Predicted effects of single replacements in a nanobody directed at a Bacteroidales Replication protein

The target was Replication protein from Bacteroidales, possibly a single domain of it, and the binder was a nanobody. Residues are numbered sequentially along each chain shown, not by an antibody scheme.

Target sequence: MNTRLSKKETMVYGNIEVMADVIGGNKYFTFAELYDFDLDNTKDELKEILNSLTEKGYLKSFNDFDKTYRVLK

Starting nanobody sequence: EVQLVESGGGLVQPGGSLRLSCAASGRTSSINNMAWFRQAPGQEREFVAGILLRLGISLYADSVRGRFTNSRDNSKNTLYLQMNSLRAEDTAVYYCAAMSSRSAYALIQGLNFDYWGQGTLVTVSS

Modelled complex:
């Protein structure tokens, strides 16, 4: 599947990969964990980007209350 | 504004060690990440090591992991790079850099750095 990322999506996906490498999250993370990892995005911006990454097949989302994601690629 | 001054470069034999220093001055409270980059003649500048200051987390390029260690002295606003087991391919001008961005990805990609030092030459040769 060829899905193109915007600059902002590339930065967020890159930070997810660095976080996984550093903290060892086993490909899973919560919204709260990612937000606390020192991103420059507002919470609303991050929610939009994570939704877009999920729609594009880079993430799988779980749980409606405390969003958990799994990295697919 | 922030000023960065590197020191500690020099000539060393393979297998040797050096400790680089990066002294930061000015409005340092705005700095969220710092890193070391290096550039050898004819090569692009590459990430060596960095630190996410708020979290105290260090990041390393694969080529230096296990050999180089970041550390800092908060009382002196100084970032150090301890370089052990040096190899000829570590020969380069080493630059300290700082950013107000909090992005770890920007850090390792060399993106959005606001301040750069002048560089200090490290030569590893027998």
């Amino acid at each position: 599947m060829n899905t193109r990322l915007s600059k902002k999506e590339t930065m967020v996906y890159g930070n997810i990969e660095v976080m996984a490498d550093v903290i060892g999250g086993n490909k899973y993370f919560t919204f709260a964990e990612l937000y606390d990892f020192d991103l420059d995005n507002t919470k609303d911006e991050l929610k939009e980007i994570l939704n877009s990454l999920t729609e594009k097949g880079y993430l799988k989302s779980f749980n409606d209350f405390d969003k958990t994601y799994r990295v697919l690629k | 504004e922030v000023q960065l001054v590197e020191s500690g470069g020099g000539l060393v034999q393979p297998g040797g060690s050096l400790r680089l220093s990066c002294a930061a001055s000015g409005r340092t409270s705005s700095i969220n990440n710092m890193a070391w980059f290096r550039q050898a003649p004819g090569q692009e500048r590459e990430f060596v090591a960095g630190i996410l200051l708020r979290l105290g987390i260090s990041l390393y390029a694969d080529s230096v992991r296990g050999r180089f260690t970041n550390s800092r002295d908060n009382s002196k606003n100084t970032l150090y790079l301890q370089m052990n087991s040096l190899r000829a391919e570590d020969t380069a001008v080493y630059y300290c850099a700082a950013m107000s961005s909090r992005s770890a990805y920007a850090l390792i990609q060399g993106l959005n750095f606001d301040y750069w030092g002048q560089g200090t030459l490290v030569t590893v040769s027998s």

The complexes and the changes in binding described here were all computed with a structure prediction model; none was measured in the laboratory.

Step 1 tested L55N in the binder's CDR2. Regarding the target, the L55N variant was predicted to be a far worse binder than the parent, which was kept. Leu55 had rested against target Phe37, near the end of a helix. With Asn55 the model gave no reliable placement of the complex, so its new contacts are unknown. A likely reason is that a polar amide is a poor partner for an aromatic ring that had been covered by a greasy side chain.

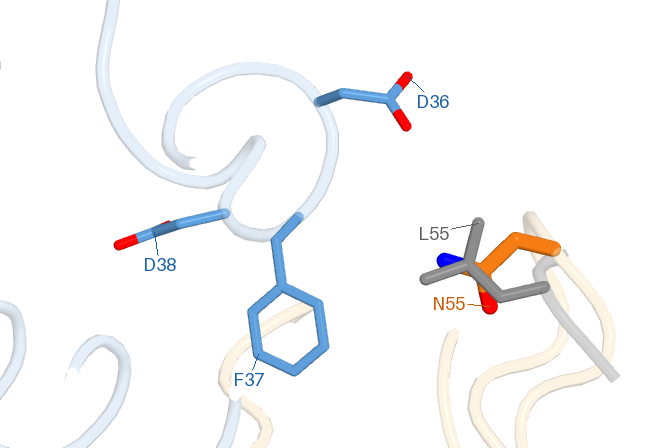
Close-up of L55N with target residues Asp36, Phe37 and Asp38; the old side chain is gray, the new one orange and the target's residues blue. In every panel, a dashed line is a polar contact in that particular model; the text goes by what most predictions agree on, which may be fewer bonds.

Step 2 tested S103Q in CDR3. Our model suggested that S103Q strongly hindered recognition of the target, and the parent stayed in place. Ser103 had made a hydrogen bond to target Asn15, a helical residue. Once Gln103 was introduced, the predicted arrangement could no longer be trusted. Glutamine can also form hydrogen bonds, so its greater length, rather than its polarity, may have been the difficulty.

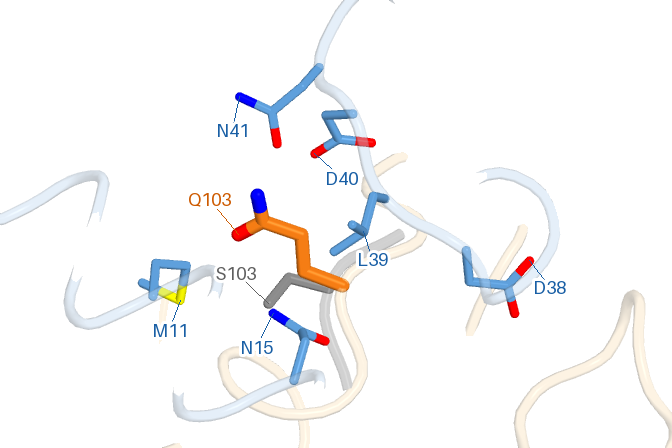
Close-up of S103Q with target residues Met11, Asn15, Asp38, Leu39, Asp40 and Asn41.

Step 3 tested R102D in CDR3. On R102D, the prediction was of improved affinity for the target, and the replacement was carried forward. Arg102 had lain against target Asp38, while its backbone hydrogen-bonded to Asp40. Asp102 kept that backbone bond and added a side-chain hydrogen bond to the backbone of Leu39, but it also sat near the like-charged Asp38. Elsewhere, binder Arg54 gave up its contact and salt bridge with Asp38, gaining a hydrogen bond to the backbone of Phe37 and contact with Leu39. This mixture of gains and losses does not clearly explain the improvement.

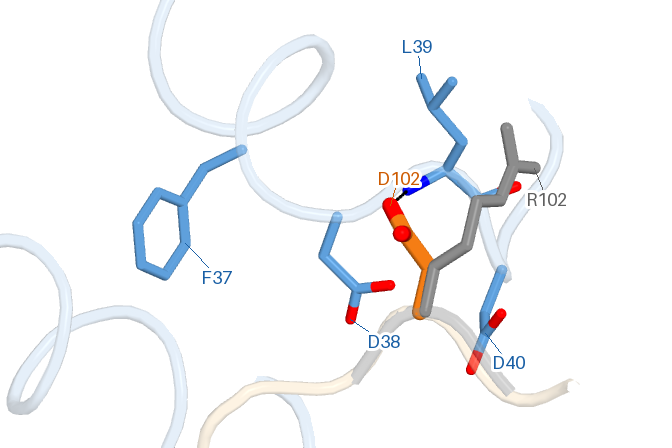
Close-up of R102D with target residues Phe37, Asp38, Leu39 and Asp40.

Step 4 tested L52P in CDR2. L52P was predicted to make the binder, relative to the parent, a much looser one, and it was not retained. Leu52 had covered part of target Phe37, the same ring touched by Leu55. No dependable pose was obtained for Pro52. Proline has a smaller side chain and restricts the backbone, so both the contact and the shape of the loop may have suffered.

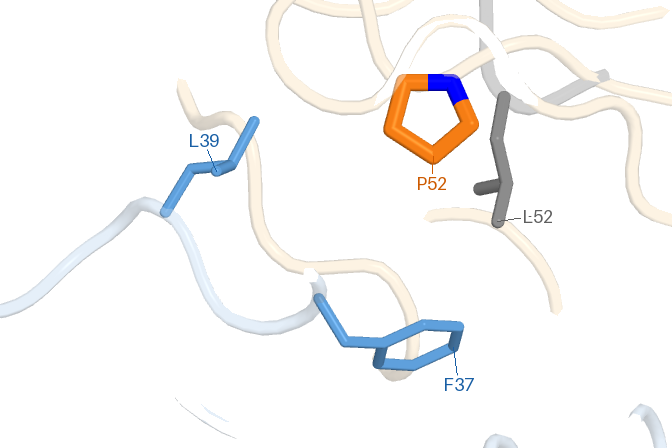
Close-up of L52P with target residues Phe37 and Leu39.

Step 5 tested L59W, also in CDR2. Basically, L59W pushed predicted binding sharply downward, and the parent was unchanged. Leu59 had touched target Val18, on a helix. The model could not settle on a position for the Trp59 variant. Tryptophan is hydrophobic, as leucine is, but much larger; lack of room beside the helix is a plausible cause.

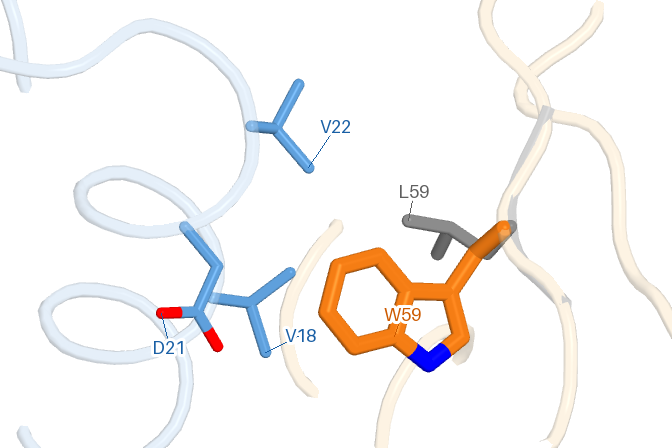
Close-up of L59W, laid onto the earlier design's pose, with target residues Val18, Asp21 and Val22.

Step 6 tested N112R, near the end of CDR3. Regarding the target, the N112R variant was predicted to be a far worse binder than the parent, which was retained. Asn112 had made only marginal contact with target Met11. The variant's interface was not predicted with any confidence. Arginine brought both length and positive charge to a spot beside a nonpolar residue, and either could have been unwelcome.

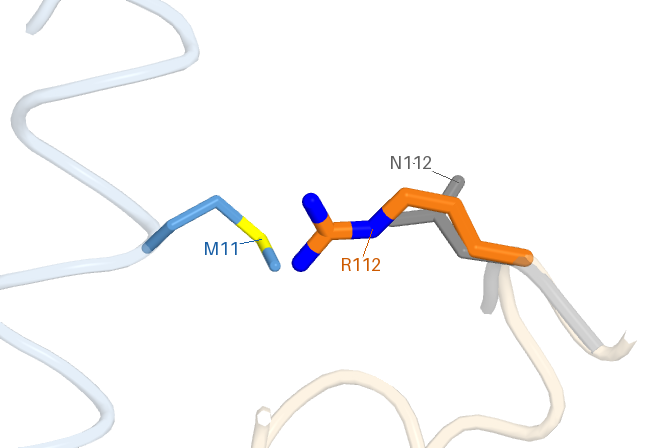
Close-up of N112R, laid onto the earlier design's pose, with target residue Met11.

Step 7 tested S103R, returning to the CDR3 serine. Our model suggested that S103R severely hindered recognition of the target, so Ser103 remained. That serine's hydrogen bond to target Asn15 was again the contact at stake, and again the replacement left no trustworthy complex to examine. Arginine, like glutamine, is much longer than serine, which fits the inference that this position favors a small residue.

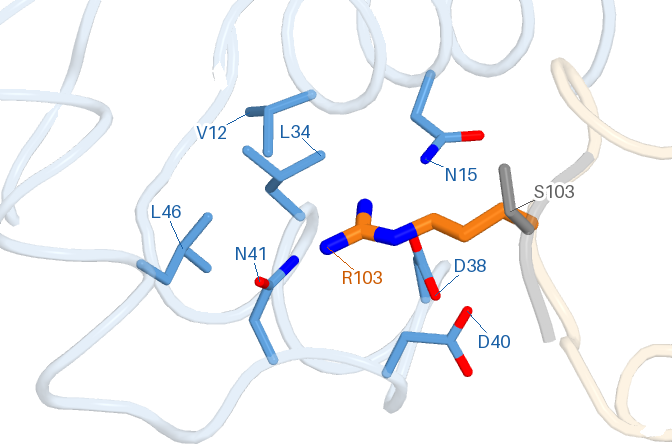
Close-up of S103R, laid onto the earlier design's pose, with target residues Val12, Asn15, Leu34, Asp38, Asp40, Asn41 and Leu46.

Step 8 tested I57V in CDR2. On I57V, the prediction was of weakened affinity for the target, though not a collapse, and the parent was kept. Ile57 had lain against target Val22, and Val57 still did. Valine is one methylene group smaller than isoleucine, so a modest loss of hydrophobic contact may account for the result.

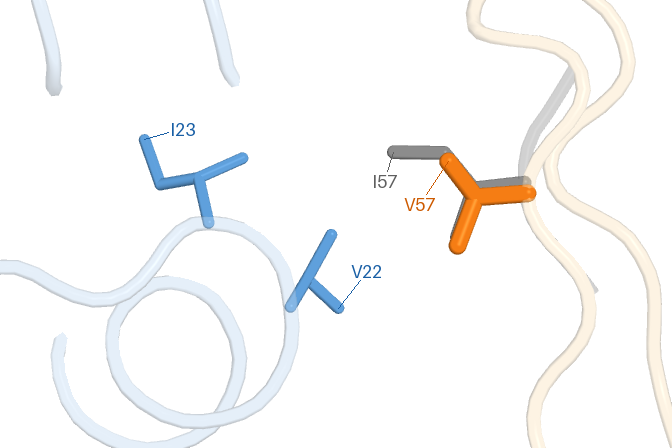
Close-up of I57V with target residues Val22 and Ile23.

Step 9 tested L55F in CDR2. L55F was predicted to make the binder, relative to the parent, a looser one, and Leu55 was retained. Both side chains touched target Phe37. With Phe55, however, binder Arg54 lost its hydrogen bond to the backbone of Phe37, and binder Leu59 lost its contact with Val18. The bulkier ring may have disturbed its neighbors, outweighing the contact it preserved.

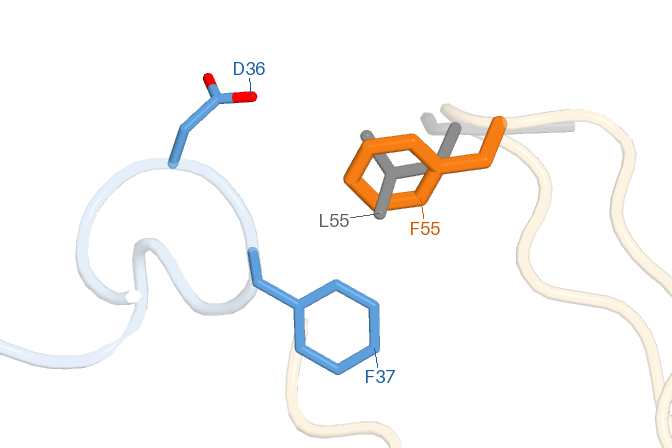
Close-up of L55F with target residues Asp36 and Phe37.

Step 10 tested S101N in CDR3. Basically, S101N pushed predicted binding sharply downward, and it was set aside. Ser101 had hydrogen-bonded to target Asp40, in a loop. With Asn101 the binding arrangement became uncertain. Asparagine is polar and uncharged, as serine is, so its larger size is a possible reason, though the missing contacts leave this open.

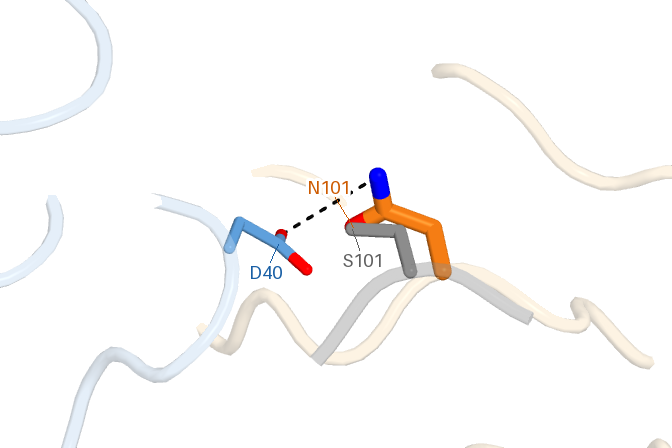
Close-up of S101N with target residue Asp40.

Step 11 tested A106L in CDR3. Regarding the target, the A106L variant was predicted to be a far worse binder than the parent, which stayed as it was. Ala106 had scarcely met target Met11, whereas Leu106 lay firmly against it, and binder Tyr105 gained contact with Thr10. Against this, Ser103 lost its hydrogen bond to Asn15, and Asp102 lost both its hydrogen bond to the backbone of Leu39 and its proximity to Asp38. The added bulk may have shifted CDR3, costing polar contacts more valuable than the hydrophobic one gained.

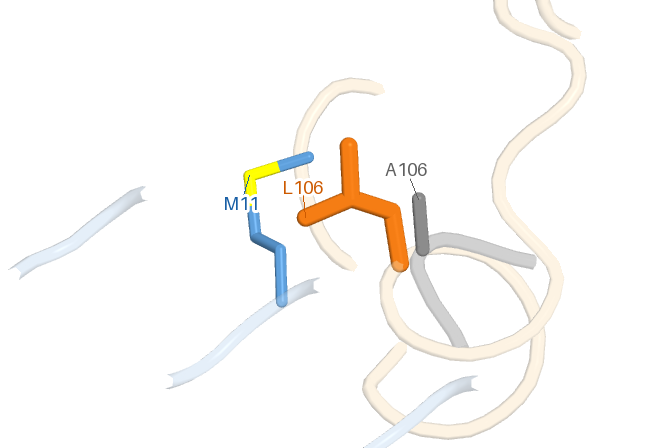
Close-up of A106L with target residue Met11.

Step 12 tested Y105R in CDR3. Our model suggested that Y105R strongly hindered recognition of the target, and the parent was kept. Tyr105 had spread over target Met11, Gly14 and Asn15 on a helix, and its backbone had hydrogen-bonded to Asn15. No confident interface was predicted with Arg105. Loss of the aromatic ring is a reasonable explanation, since arginine offers a long, charged chain instead of a flat surface.

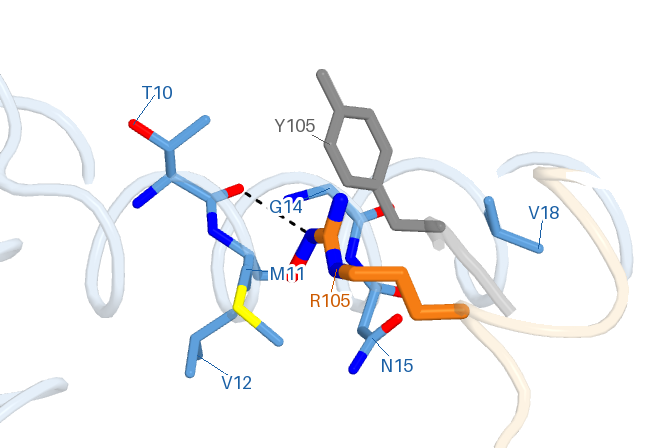
Close-up of Y105R with target residues Thr10, Met11, Val12, Gly14, Asn15 and Val18.

Step 13 tested Y105L at the same position. On Y105L, the prediction was of greatly weakened affinity for the target, and Tyr105 was retained. The contacts at risk were those with Met11, Gly14 and Asn15, and the leucine variant also lacked a dependable pose. Leucine is hydrophobic but has neither an aromatic ring nor a hydroxyl group, suggesting that greasiness alone was not enough here.

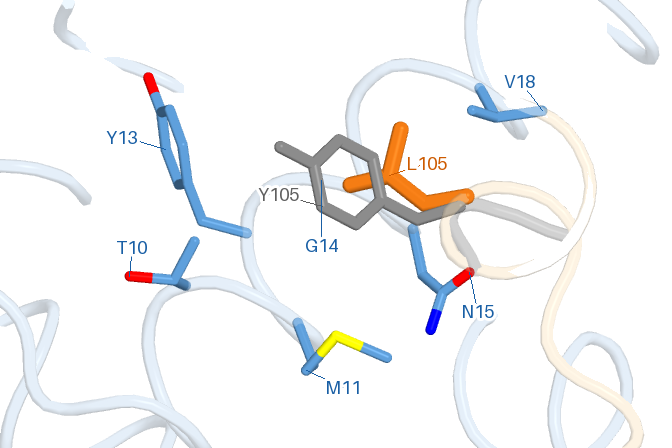
Close-up of Y105L, laid onto the earlier design's pose, with target residues Thr10, Met11, Tyr13, Gly14, Asn15 and Val18.

Step 14 tested F113I, near the end of CDR3. F113I was predicted to make the binder, relative to the parent, a tighter one, and it was carried forward alongside Asp102. Neither Phe113 nor Ile113 had a steady contact with the target. Elsewhere, Tyr105 gained contact with Val18 while Leu59 lost its own. The smaller, nonaromatic side chain may have acted indirectly by altering how the loop settled, but the contacts do not establish this.

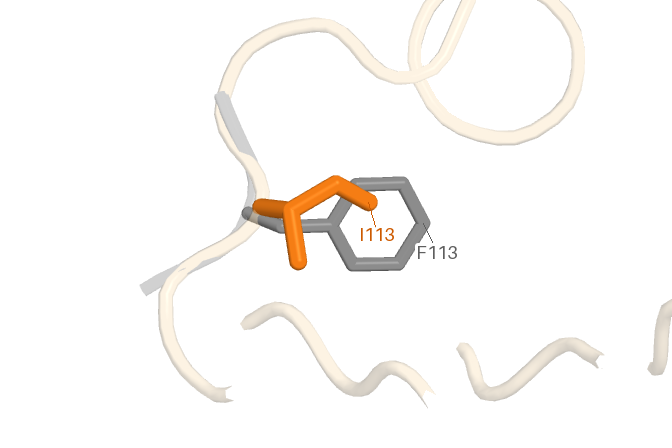
Close-up of F113I, with no target residue close enough to be drawn.

Step 15 tested S101E in CDR3. Basically, S101E pushed predicted binding sharply downward, and Ser101 was kept. The serine's hydrogen bond to target Asp40 gave way to a glutamate lying against that residue, with two negative charges close together. Asp102 also lost its hydrogen bond to the backbone of Leu39 and its closeness to Asp38, and Tyr105 lost contact with Val18. Charge repulsion probably contributed, along with the greater size.

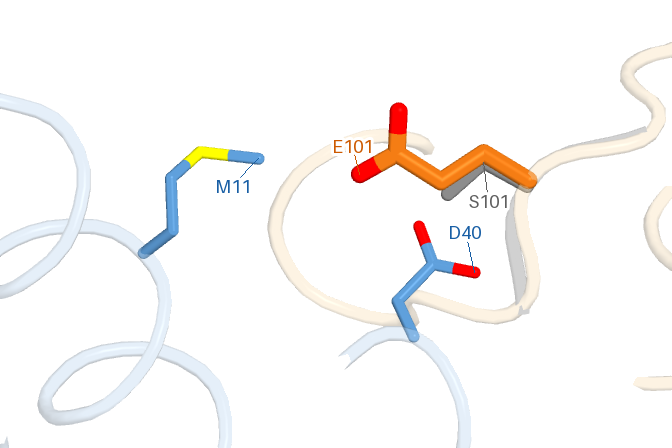
Close-up of S101E with target residues Met11 and Asp40.

Step 16 tested A104P in CDR3. Regarding the target, the A104P variant was predicted to be a far worse binder than the parent, which was unchanged. Ala104 had touched Val18 and Phe37, and its backbone had hydrogen-bonded to Asn15. Pro104 kept Phe37 and met Asp38, but lost Val18 and the backbone bond. The backbone of Ser103 gained a hydrogen bond to Asp38, evidently without compensating. Proline's constrained backbone was probably unsuited to this point in the loop.

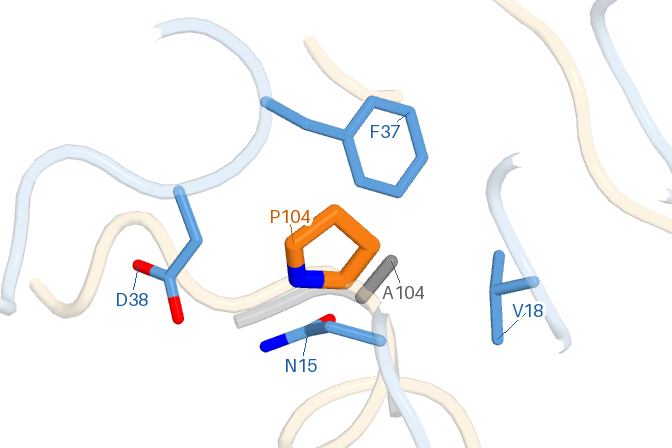
Close-up of A104P with target residues Asn15, Val18, Phe37 and Asp38.

Step 17 tested D102R, restoring the starting residue at this position while keeping Ile113. Our model suggested that D102R hindered recognition of the target, and Asp102 stayed. Arg102 replaced a like-charge approach to Asp38 with direct contact and a salt bridge, and its backbone kept the bond to Asp40. It lost the side-chain hydrogen bond to the backbone of Leu39, and Tyr105 lost contact with Val18. Simple charge matching would have favored arginine, so it cannot explain the result.

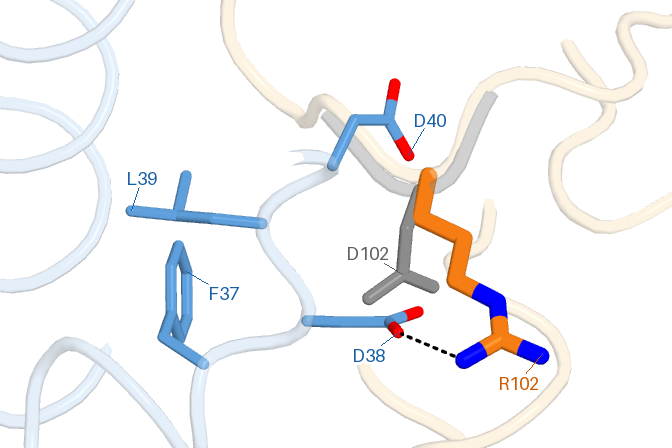
Close-up of D102R with target residues Phe37, Asp38, Leu39 and Asp40.

Step 18 tested D102Y. On D102Y, the prediction was of improved affinity for the target, and Tyr102 was carried forward with Ile113. The aspartate's hydrogen bond to the backbone of Leu39 and its nearness to Asp38 disappeared; Tyr102 instead lay against the Leu39 side, while its backbone still bonded to Asp40. Tyr105 lost contact with Val18. An uncharged aromatic surface beside a hydrophobic residue is a plausible source of the gain.

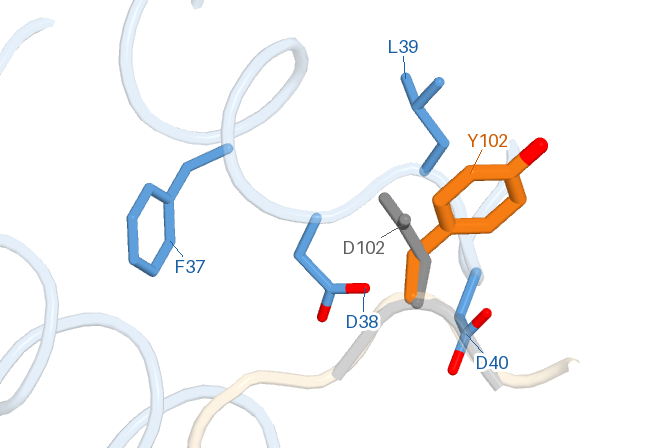
Close-up of D102Y with target residues Phe37, Asp38, Leu39 and Asp40.

Step 19 tested Y105L again, now with Tyr102 and Ile113 present. Y105L was predicted to make the binder, relative to the parent, a much looser one, and Tyr105 was kept. This time the pose could be read: Leu105 still touched Met11 and Gly14, and its backbone still bonded to Asn15, but side-chain contact with Asn15 was gone. The loss of tyrosine's broader aromatic surface remains the likeliest reason.

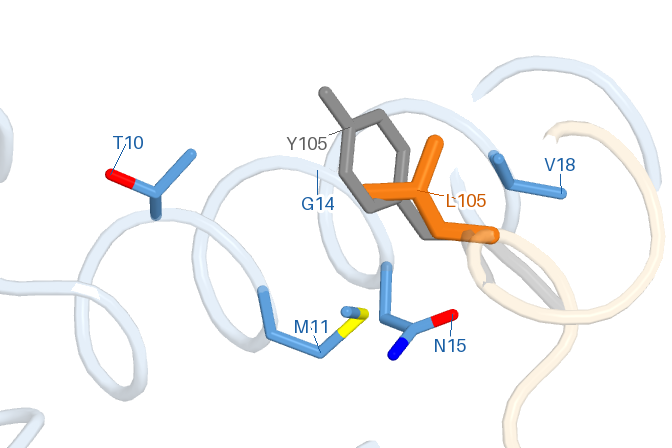
Close-up of Y105L with target residues Thr10, Met11, Gly14, Asn15 and Val18.

The best predicted design therefore carried two replacements relative to the start, R102Y and F113I, and was predicted to bind far better than the starting nanobody.

Final nanobody sequence: EVQLVESGGGLVQPGGSLRLSCAASGRTSSINNMAWFRQAPGQEREFVAGILLRLGISLYADSVRGRFTNSRDNSKNTLYLQMNSLRAEDTAVYYCAAMSSYSAYALIQGLNIDYWGQGTLVTVSS

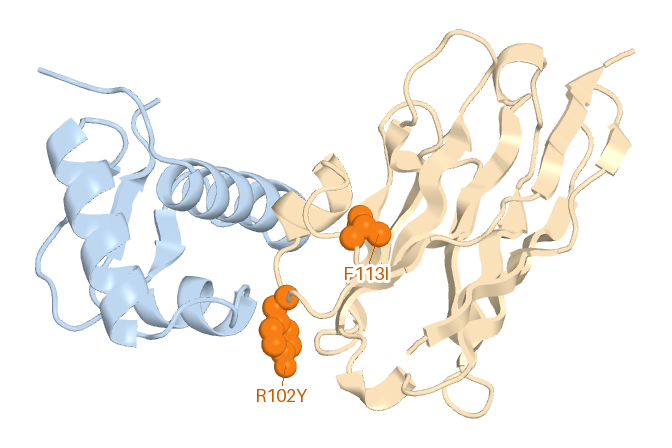
The whole final complex, with the target pale blue, the binder pale orange and the side chains that differ from the start shown as orange spheres.

Taken together, the predictions favor a binder that covers the target's Phe37 and helical valines with fitted hydrophobic side chains while meeting the neighboring loop and Asn15 with compact polar ones. In CDR2, Leu52 and Leu55 served Phe37, Ile57 served Val22, and Leu59 lay along the valine face. Polar, rigid or bulkier substitutes tested among these leucines were all disfavored, and even trimming Ile57 to valine carried a cost.

In CDR3, Ser101 and Ser103 appeared to need to stay small and polar, facing Asp40 and Asn15 respectively; a negative charge near Asp40 is best avoided. Tyr105 called for an aromatic side chain over Met11, Gly14 and Asn15, since neither arginine nor leucine sufficed. Ala104 suited its tight position, where proline did not, and added bulk at Ala106 was harmful despite more contact with Met11. Long, charged arginine at Asn112 was also disfavored.

Position 102 favored tyrosine over aspartate, and aspartate over arginine, so a salt bridge to Asp38 should not be assumed to help; contact with Leu39 looked more promising. Ile113 was favored over Phe113 without touching the target, a reminder that residues behind the interface can matter even when the reason remains unclear.